A minibinder against a bacterial regulatory protein

The starting design is a 71-residue minibinder that lays two helices against its target, a bacterial regulatory protein. No experiment stands behind what follows: the structures and all effects on binding are computed.

Target sequence, possibly a single domain: MKKWSVDEGNCSISYTLSVAGGRWKWLILYKLFKNKVMRYGELKRNLPSITHKMLSQVLSELRNDELIERIDYAQVPPKVEYRLNERGNSLIPILELMAQWGRENRLSEILENGSNDNLV

Starting binder: SNEIKLSEEQVEKIIESFKSWADNLYDKWEAQIIEAAGGDKKKAKKEIKKLESFFSLMMSIFKSFMNSFLQ

The binder's F18, W21, F54, M58, I61 and F62 cover a hydrophobic helical surface formed by the target's I94, L97, M98 and W101. Binder I14 reaches target L107 and L111, while binder K19, Y26 and F55 gather around target W4. Each mutant is compared with the reference, the best design so far, and only an improvement is carried forward. Mutations always refer to the binder.

The first mutant, K19Y with W29L, leaves predicted binding about the same. On the first helix, Y19 trades the lysine's contact with target W4 for K2 and V6, and the smaller L29 lets go of target L97. Neither original contact appears essential.

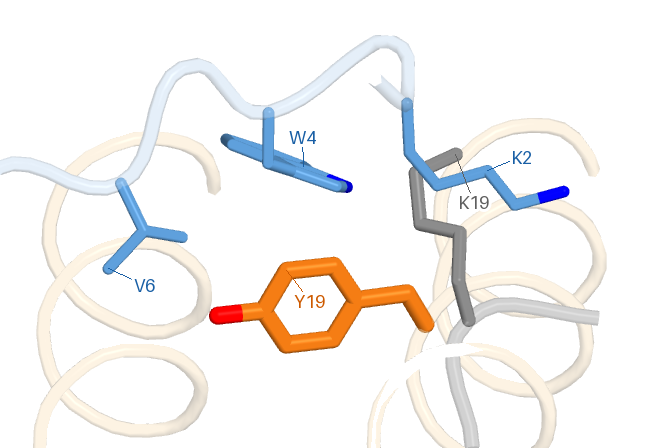
K19Y is shown with target K2, W4 and V6, with the old side chain gray, the new one orange and target residues blue. Each close-up shows one of several predicted models, with close polar atoms joined by dashes; the discussion ignores those that don't recur across predictions.

F18W with F55Q is disfavored by the calculation. The larger ring at 18 keeps target W101 but exchanges M98 for L97, and polar Q55 loses target W4. The binder shifts, and either mutation could be responsible.

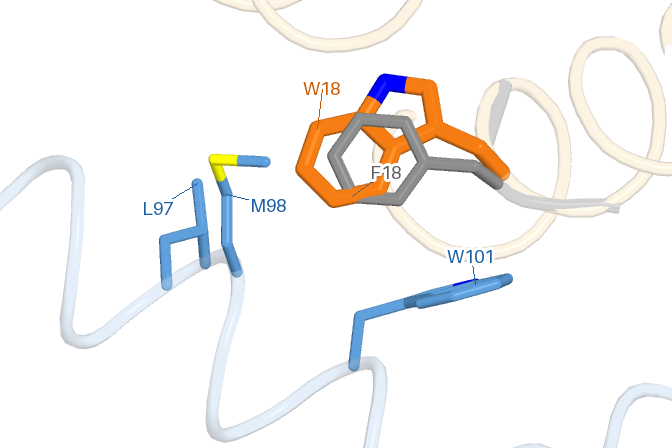
F18W is shown with target L97, M98 and W101, the old binder laid onto the new pose.

K19E with L57T makes no appreciable difference to the prediction. E19 has no steady partner, and T57, on the second helix, gives up target N10 but keeps I94. Threonine's methyl group may supply enough nonpolar surface there.

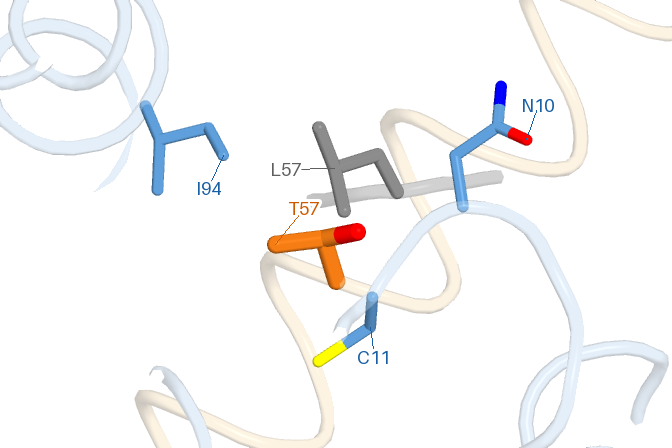
L57T is shown with target N10, C11 and I94.

K19P with S56K is computed to be strongly unfavorable. The model cannot place this binder reliably, so no new contacts can be read. Since position 19 has accepted tyrosine and glutamate, the likely causes are proline disrupting the helix or lysine displacing the serine that hydrogen-bonded to the backbone of target S5.

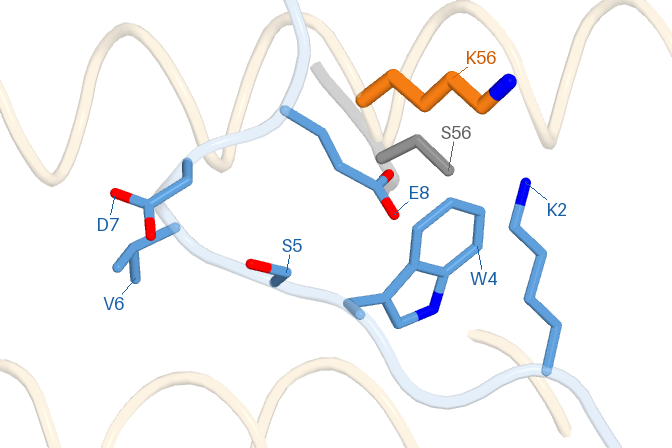
S56K is shown with target K2, W4, S5, V6, D7 and E8.

D23R with S68G is predicted to improve binding and becomes the reference. The binder's new R23 has no steady contact, and G68 only grazes the target's R23, where serine had grazed S18. The binder settles differently, with its K19 and Y26 leaving target W4 and its F65 gaining target L27. Removing the side chain at 68 may permit this approach, though the direct contacts explain little.

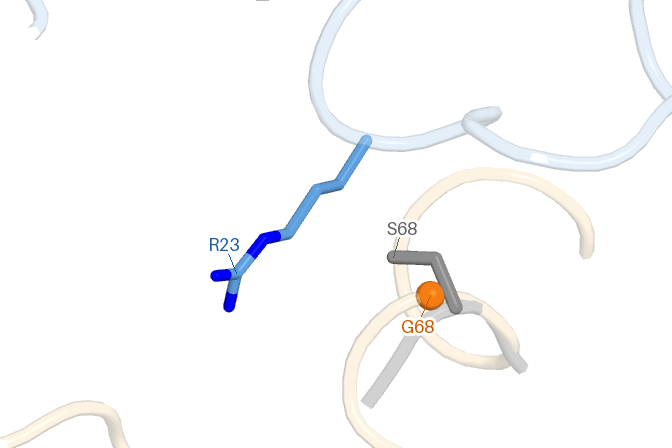
S68G is shown with target R23, the old binder laid onto the new pose.

Adding E3D and S64Q gives a better predicted binder, and both are carried forward. The shorter D3, in the binder's opening loop, loses a salt bridge to target R23. In the reference, S64 hydrogen-bonds to target W26 and the backbone of L17. Q64 keeps the bond to W26, bonds to the backbone of S18 instead, and rests against G22 and W26. Binder F54 also gains target V6. Glutamine's longer reach, combining packing with polar bonds, is a plausible but unisolated cause.

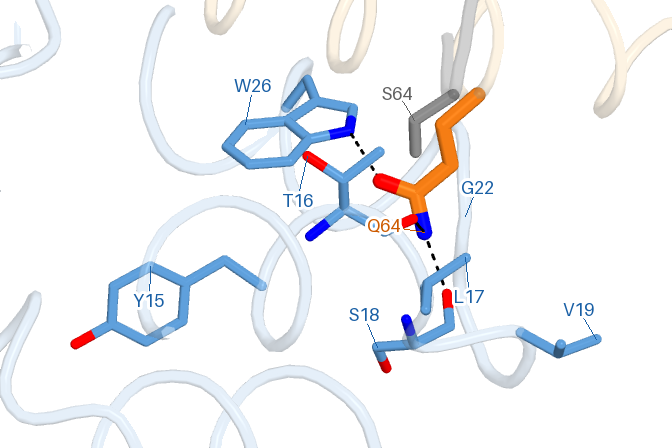
S64Q is shown with target Y15, T16, L17, S18, V19, G22 and W26.

S17D with I61E is expected to hurt badly. Binder I61 had nestled among target W26, I94 and M98, whereas the glutamate pairs with target K25 in a shifted pose. D17 moves from target I110 to W101, and the first helix loses target L111. A salt bridge seems poor compensation for vacating a hydrophobic site.

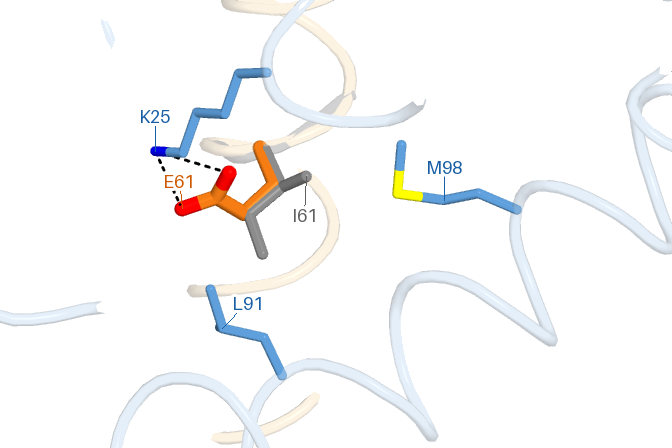
I61E is shown with target K25, L91 and M98, the old binder laid onto the new pose.

L57V with M58F yields a much poorer predicted binder. V57 scarcely reaches target I94. F58 retains I94 and L97 and adds M98, but binder F18 loses M98 and binder F54 loses target V6. Threonine, similar in size to valine, was tolerated at 57 earlier, so a rigid ring crowding the space of a flexible methionine is the likelier problem.

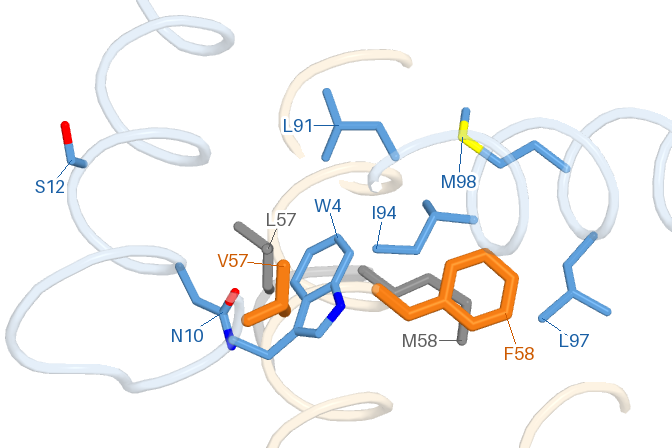
L57V and M58F are shown with target W4, N10, S12, L91, I94, L97 and M98.

The calculation strongly disfavors F54Y with I61L, conservative as both look. Of the phenylalanine's target partners, V6, P93, I94 and L97, tyrosine keeps only I94. L61 leaves the isoleucine's site, and binder Q64 parts from target W26 as the pose moves. An added hydroxyl or a relocated branch may be enough to spoil a close fit.

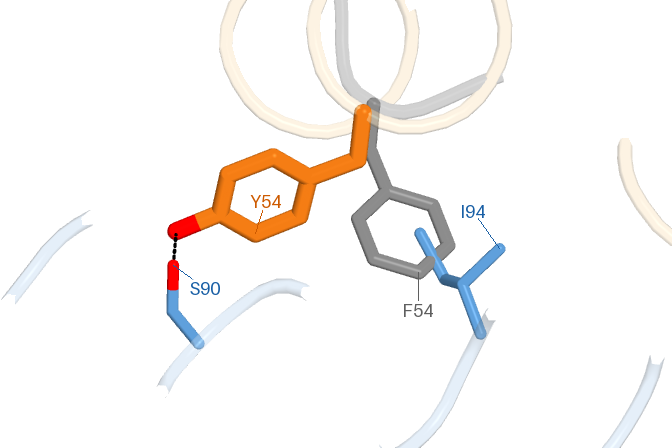
F54Y is shown with target S90 and I94, the old binder laid onto the new pose.

S53Y with L57G is predicted to impair binding severely. Serine 53 only brushed target D7, and tyrosine finds no lasting partner. G57 all but loses target I94, and the displaced binder gives up the Q64 contact with target W26. Glycine probably costs both packing and helix stability.

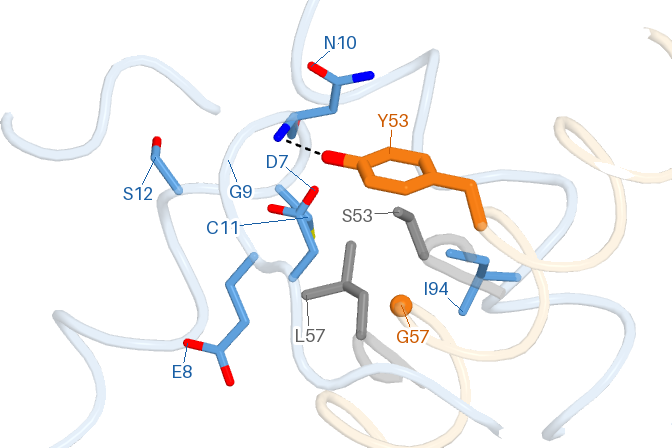
L57G and S53Y are shown with target D7, E8, G9, N10, C11, S12 and I94.

Q64S with F69D is also computed to be highly unfavorable. S64 holds no steady contact, and D69 loses the ring's packing against target R23 without forming a salt bridge. Binder F65 slips off target L27. Serine served at 64 in earlier references, so the loss of F69 may account for much of the damage.

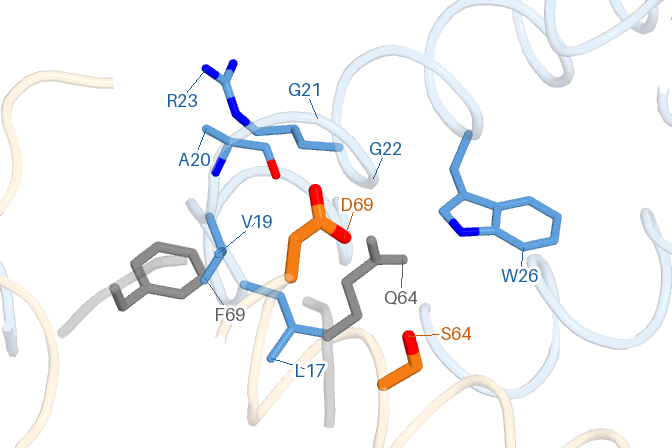
Q64S and F69D are shown with target L17, V19, A20, G21, G22, R23 and W26.

For S53K with F54E, predicted binding falls sharply. Neither new residue engages the target, and the pose shifts. A carboxylate is ill suited to the nonpolar patch around target P93, I94 and L97 that the phenylalanine covered.

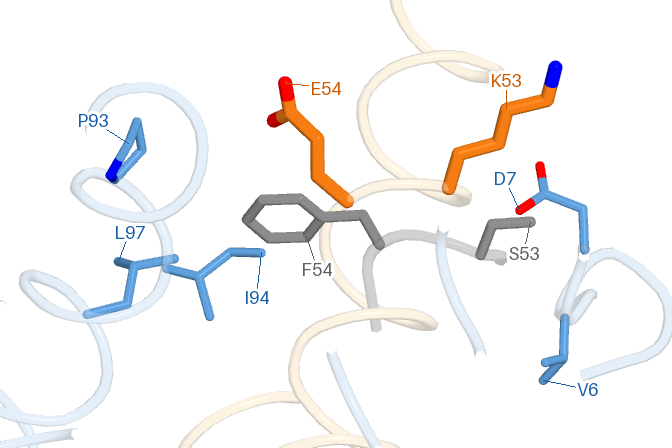
F54E and S53K are shown with target V6, D7, P93, I94 and L97.

I14M with L25D is roughly neutral in the calculation, and the reference stands. M14 preserves the contacts with target W101, L107 and L111 and adds I110, while D25 nearly loses target L97. Position 25 is perhaps peripheral enough to take a charge, unless the methionine offsets a loss.

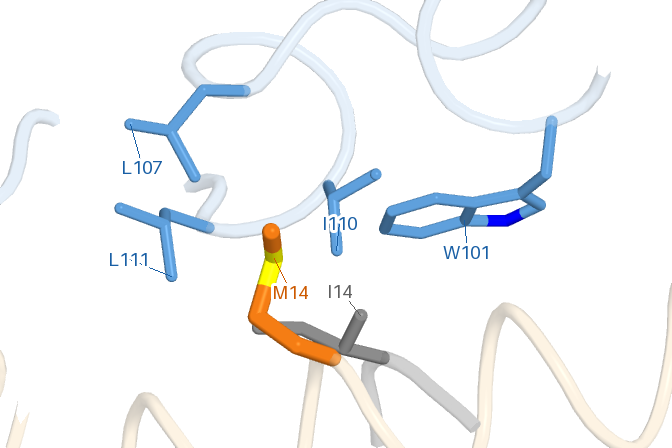
I14M is shown with target W101, L107, I110 and L111.

S53P with L57W is expected to hurt. W57 keeps target I94 and adds S90 and L91, but the binder moves and its Q64 leaves target W26. P53 contributes no contact and may distort the helix. Extra contacts at one position do not ensure a better overall fit.

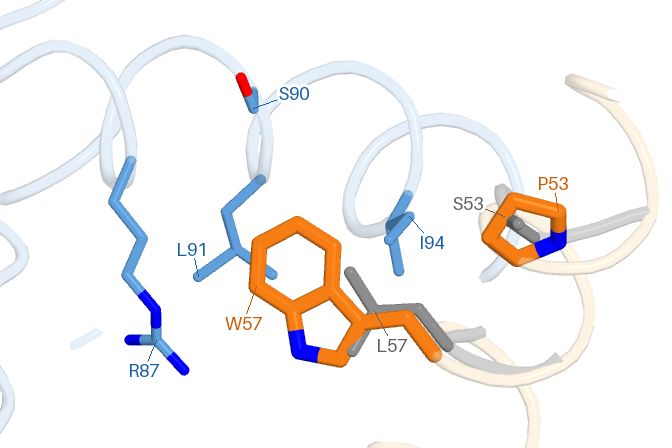
L57W and S53P are shown with target R87, S90, L91 and I94, the old binder laid onto the new pose.

S53K with G68A makes a poorer predicted binder. K53 has no steady partner, and A68 loses the hydrogen bond that the glycine backbone makes to target R23 in the current reference. The pose changes and binder Q64 again loses target W26, suggesting that even a methyl group may obstruct the approach at 68.

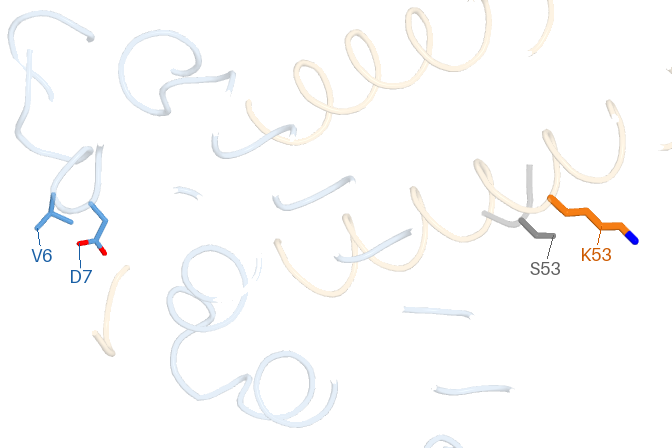
S53K is shown with target V6 and D7.

F18Y with F54N is heavily disfavored by the calculation. Y18 still lies against target M98 and W101, but the small, polar N54 barely reaches target S90 and I94. In the altered pose, binder Q10 and I14 lose target L111. Every mutant that replaces F54 has fared much worse, although each carries a second mutation.

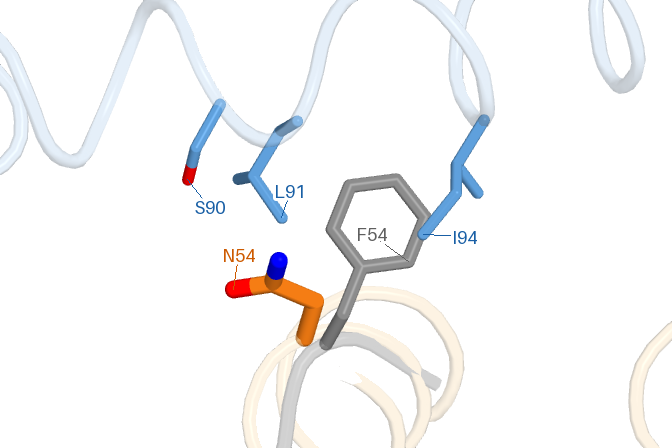
F54N is shown with target S90, L91 and I94, the old binder laid onto the new pose.

With K5L and S53K, predicted binding is essentially unchanged. L5, in the opening loop, merely skims target R23, and K53 again has no partner. Lysine thus appears harmless at 53, which points to F54E and G68A as the costly mutations in its earlier pairings.

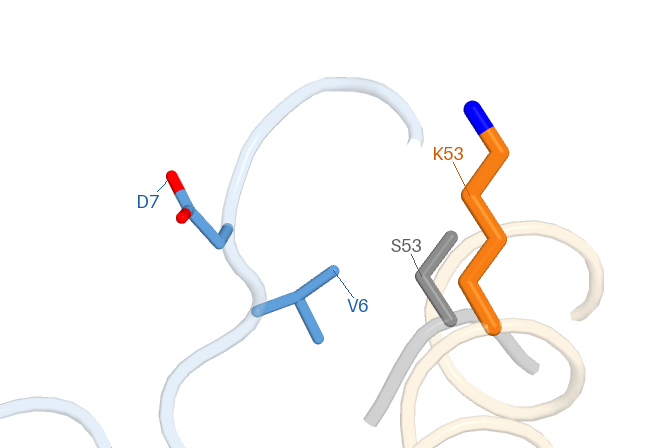
S53K is shown with target V6 and D7.

I61Y with Q64K is predicted to impair binding greatly. Y61 lies against target L91, away from the isoleucine's site, and K64 makes none of the glutamine's hydrogen bonds. As the binder shifts, its F65 and F69 lose target L27 and R23, respectively. The ring may be too large for the site, and lysine cannot accept a hydrogen bond as glutamine can.

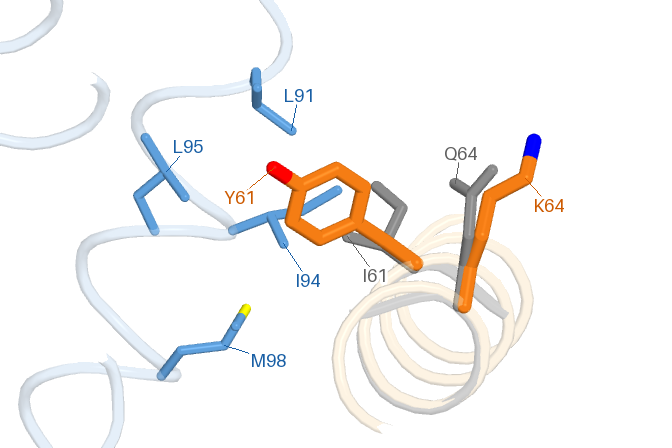
I61Y and Q64K are shown with target L91, I94, L95 and M98, the old binder laid onto the new pose.

The best design overall carries E3D, D23R, S64Q and S68G. It is a far better predicted binder than the start, and its interface is modelled with confidence.

Final binder: SNDIKLSEEQVEKIIESFKSWARNLYDKWEAQIIEAAGGDKKKAKKEIKKLESFFSLMMSIFKQFMNGFLQ

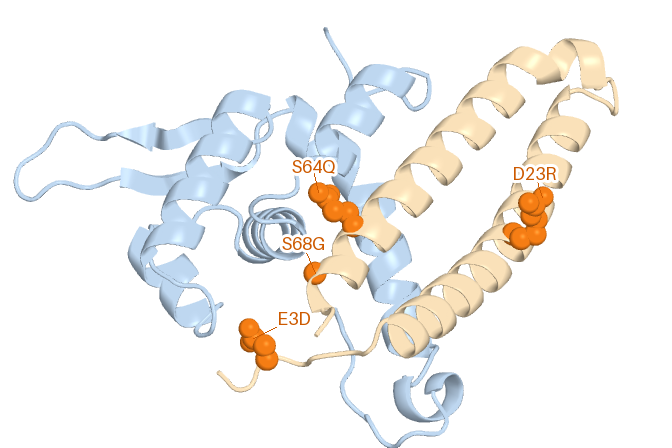
The final complex is shown with the target pale blue, the binder pale orange and side chains that differ from the start as orange spheres.

Against this target, the predictions favor a closely fitted hydrophobic core, though paired mutations make each assignment an inference. The binder's second helix does best with phenylalanine at 54 over target P93, I94 and L97, flexible methionine at 58, and isoleucine at 61 among target W26, I94 and M98. A medium-sized side chain at 57 meets target I94. Aromatic residues at 18, 21 and 62 cover target L97, M98 and W101, and isoleucine or methionine at 14 reaches target L107 and L111.

Near target R23 and W26, the predictions favor glutamine at 64 for hydrogen bonding and packing, phenylalanines at 65 and 69, and glycine at 68 for a close backbone approach. Binder positions 5, 19, 25, 29 and 53 appear more forgiving. The changes to avoid are polar or charged groups at 54 and 61, a charge at 69, extra bulk at 58, 61 or 68, glycine at 57, and proline within the helices.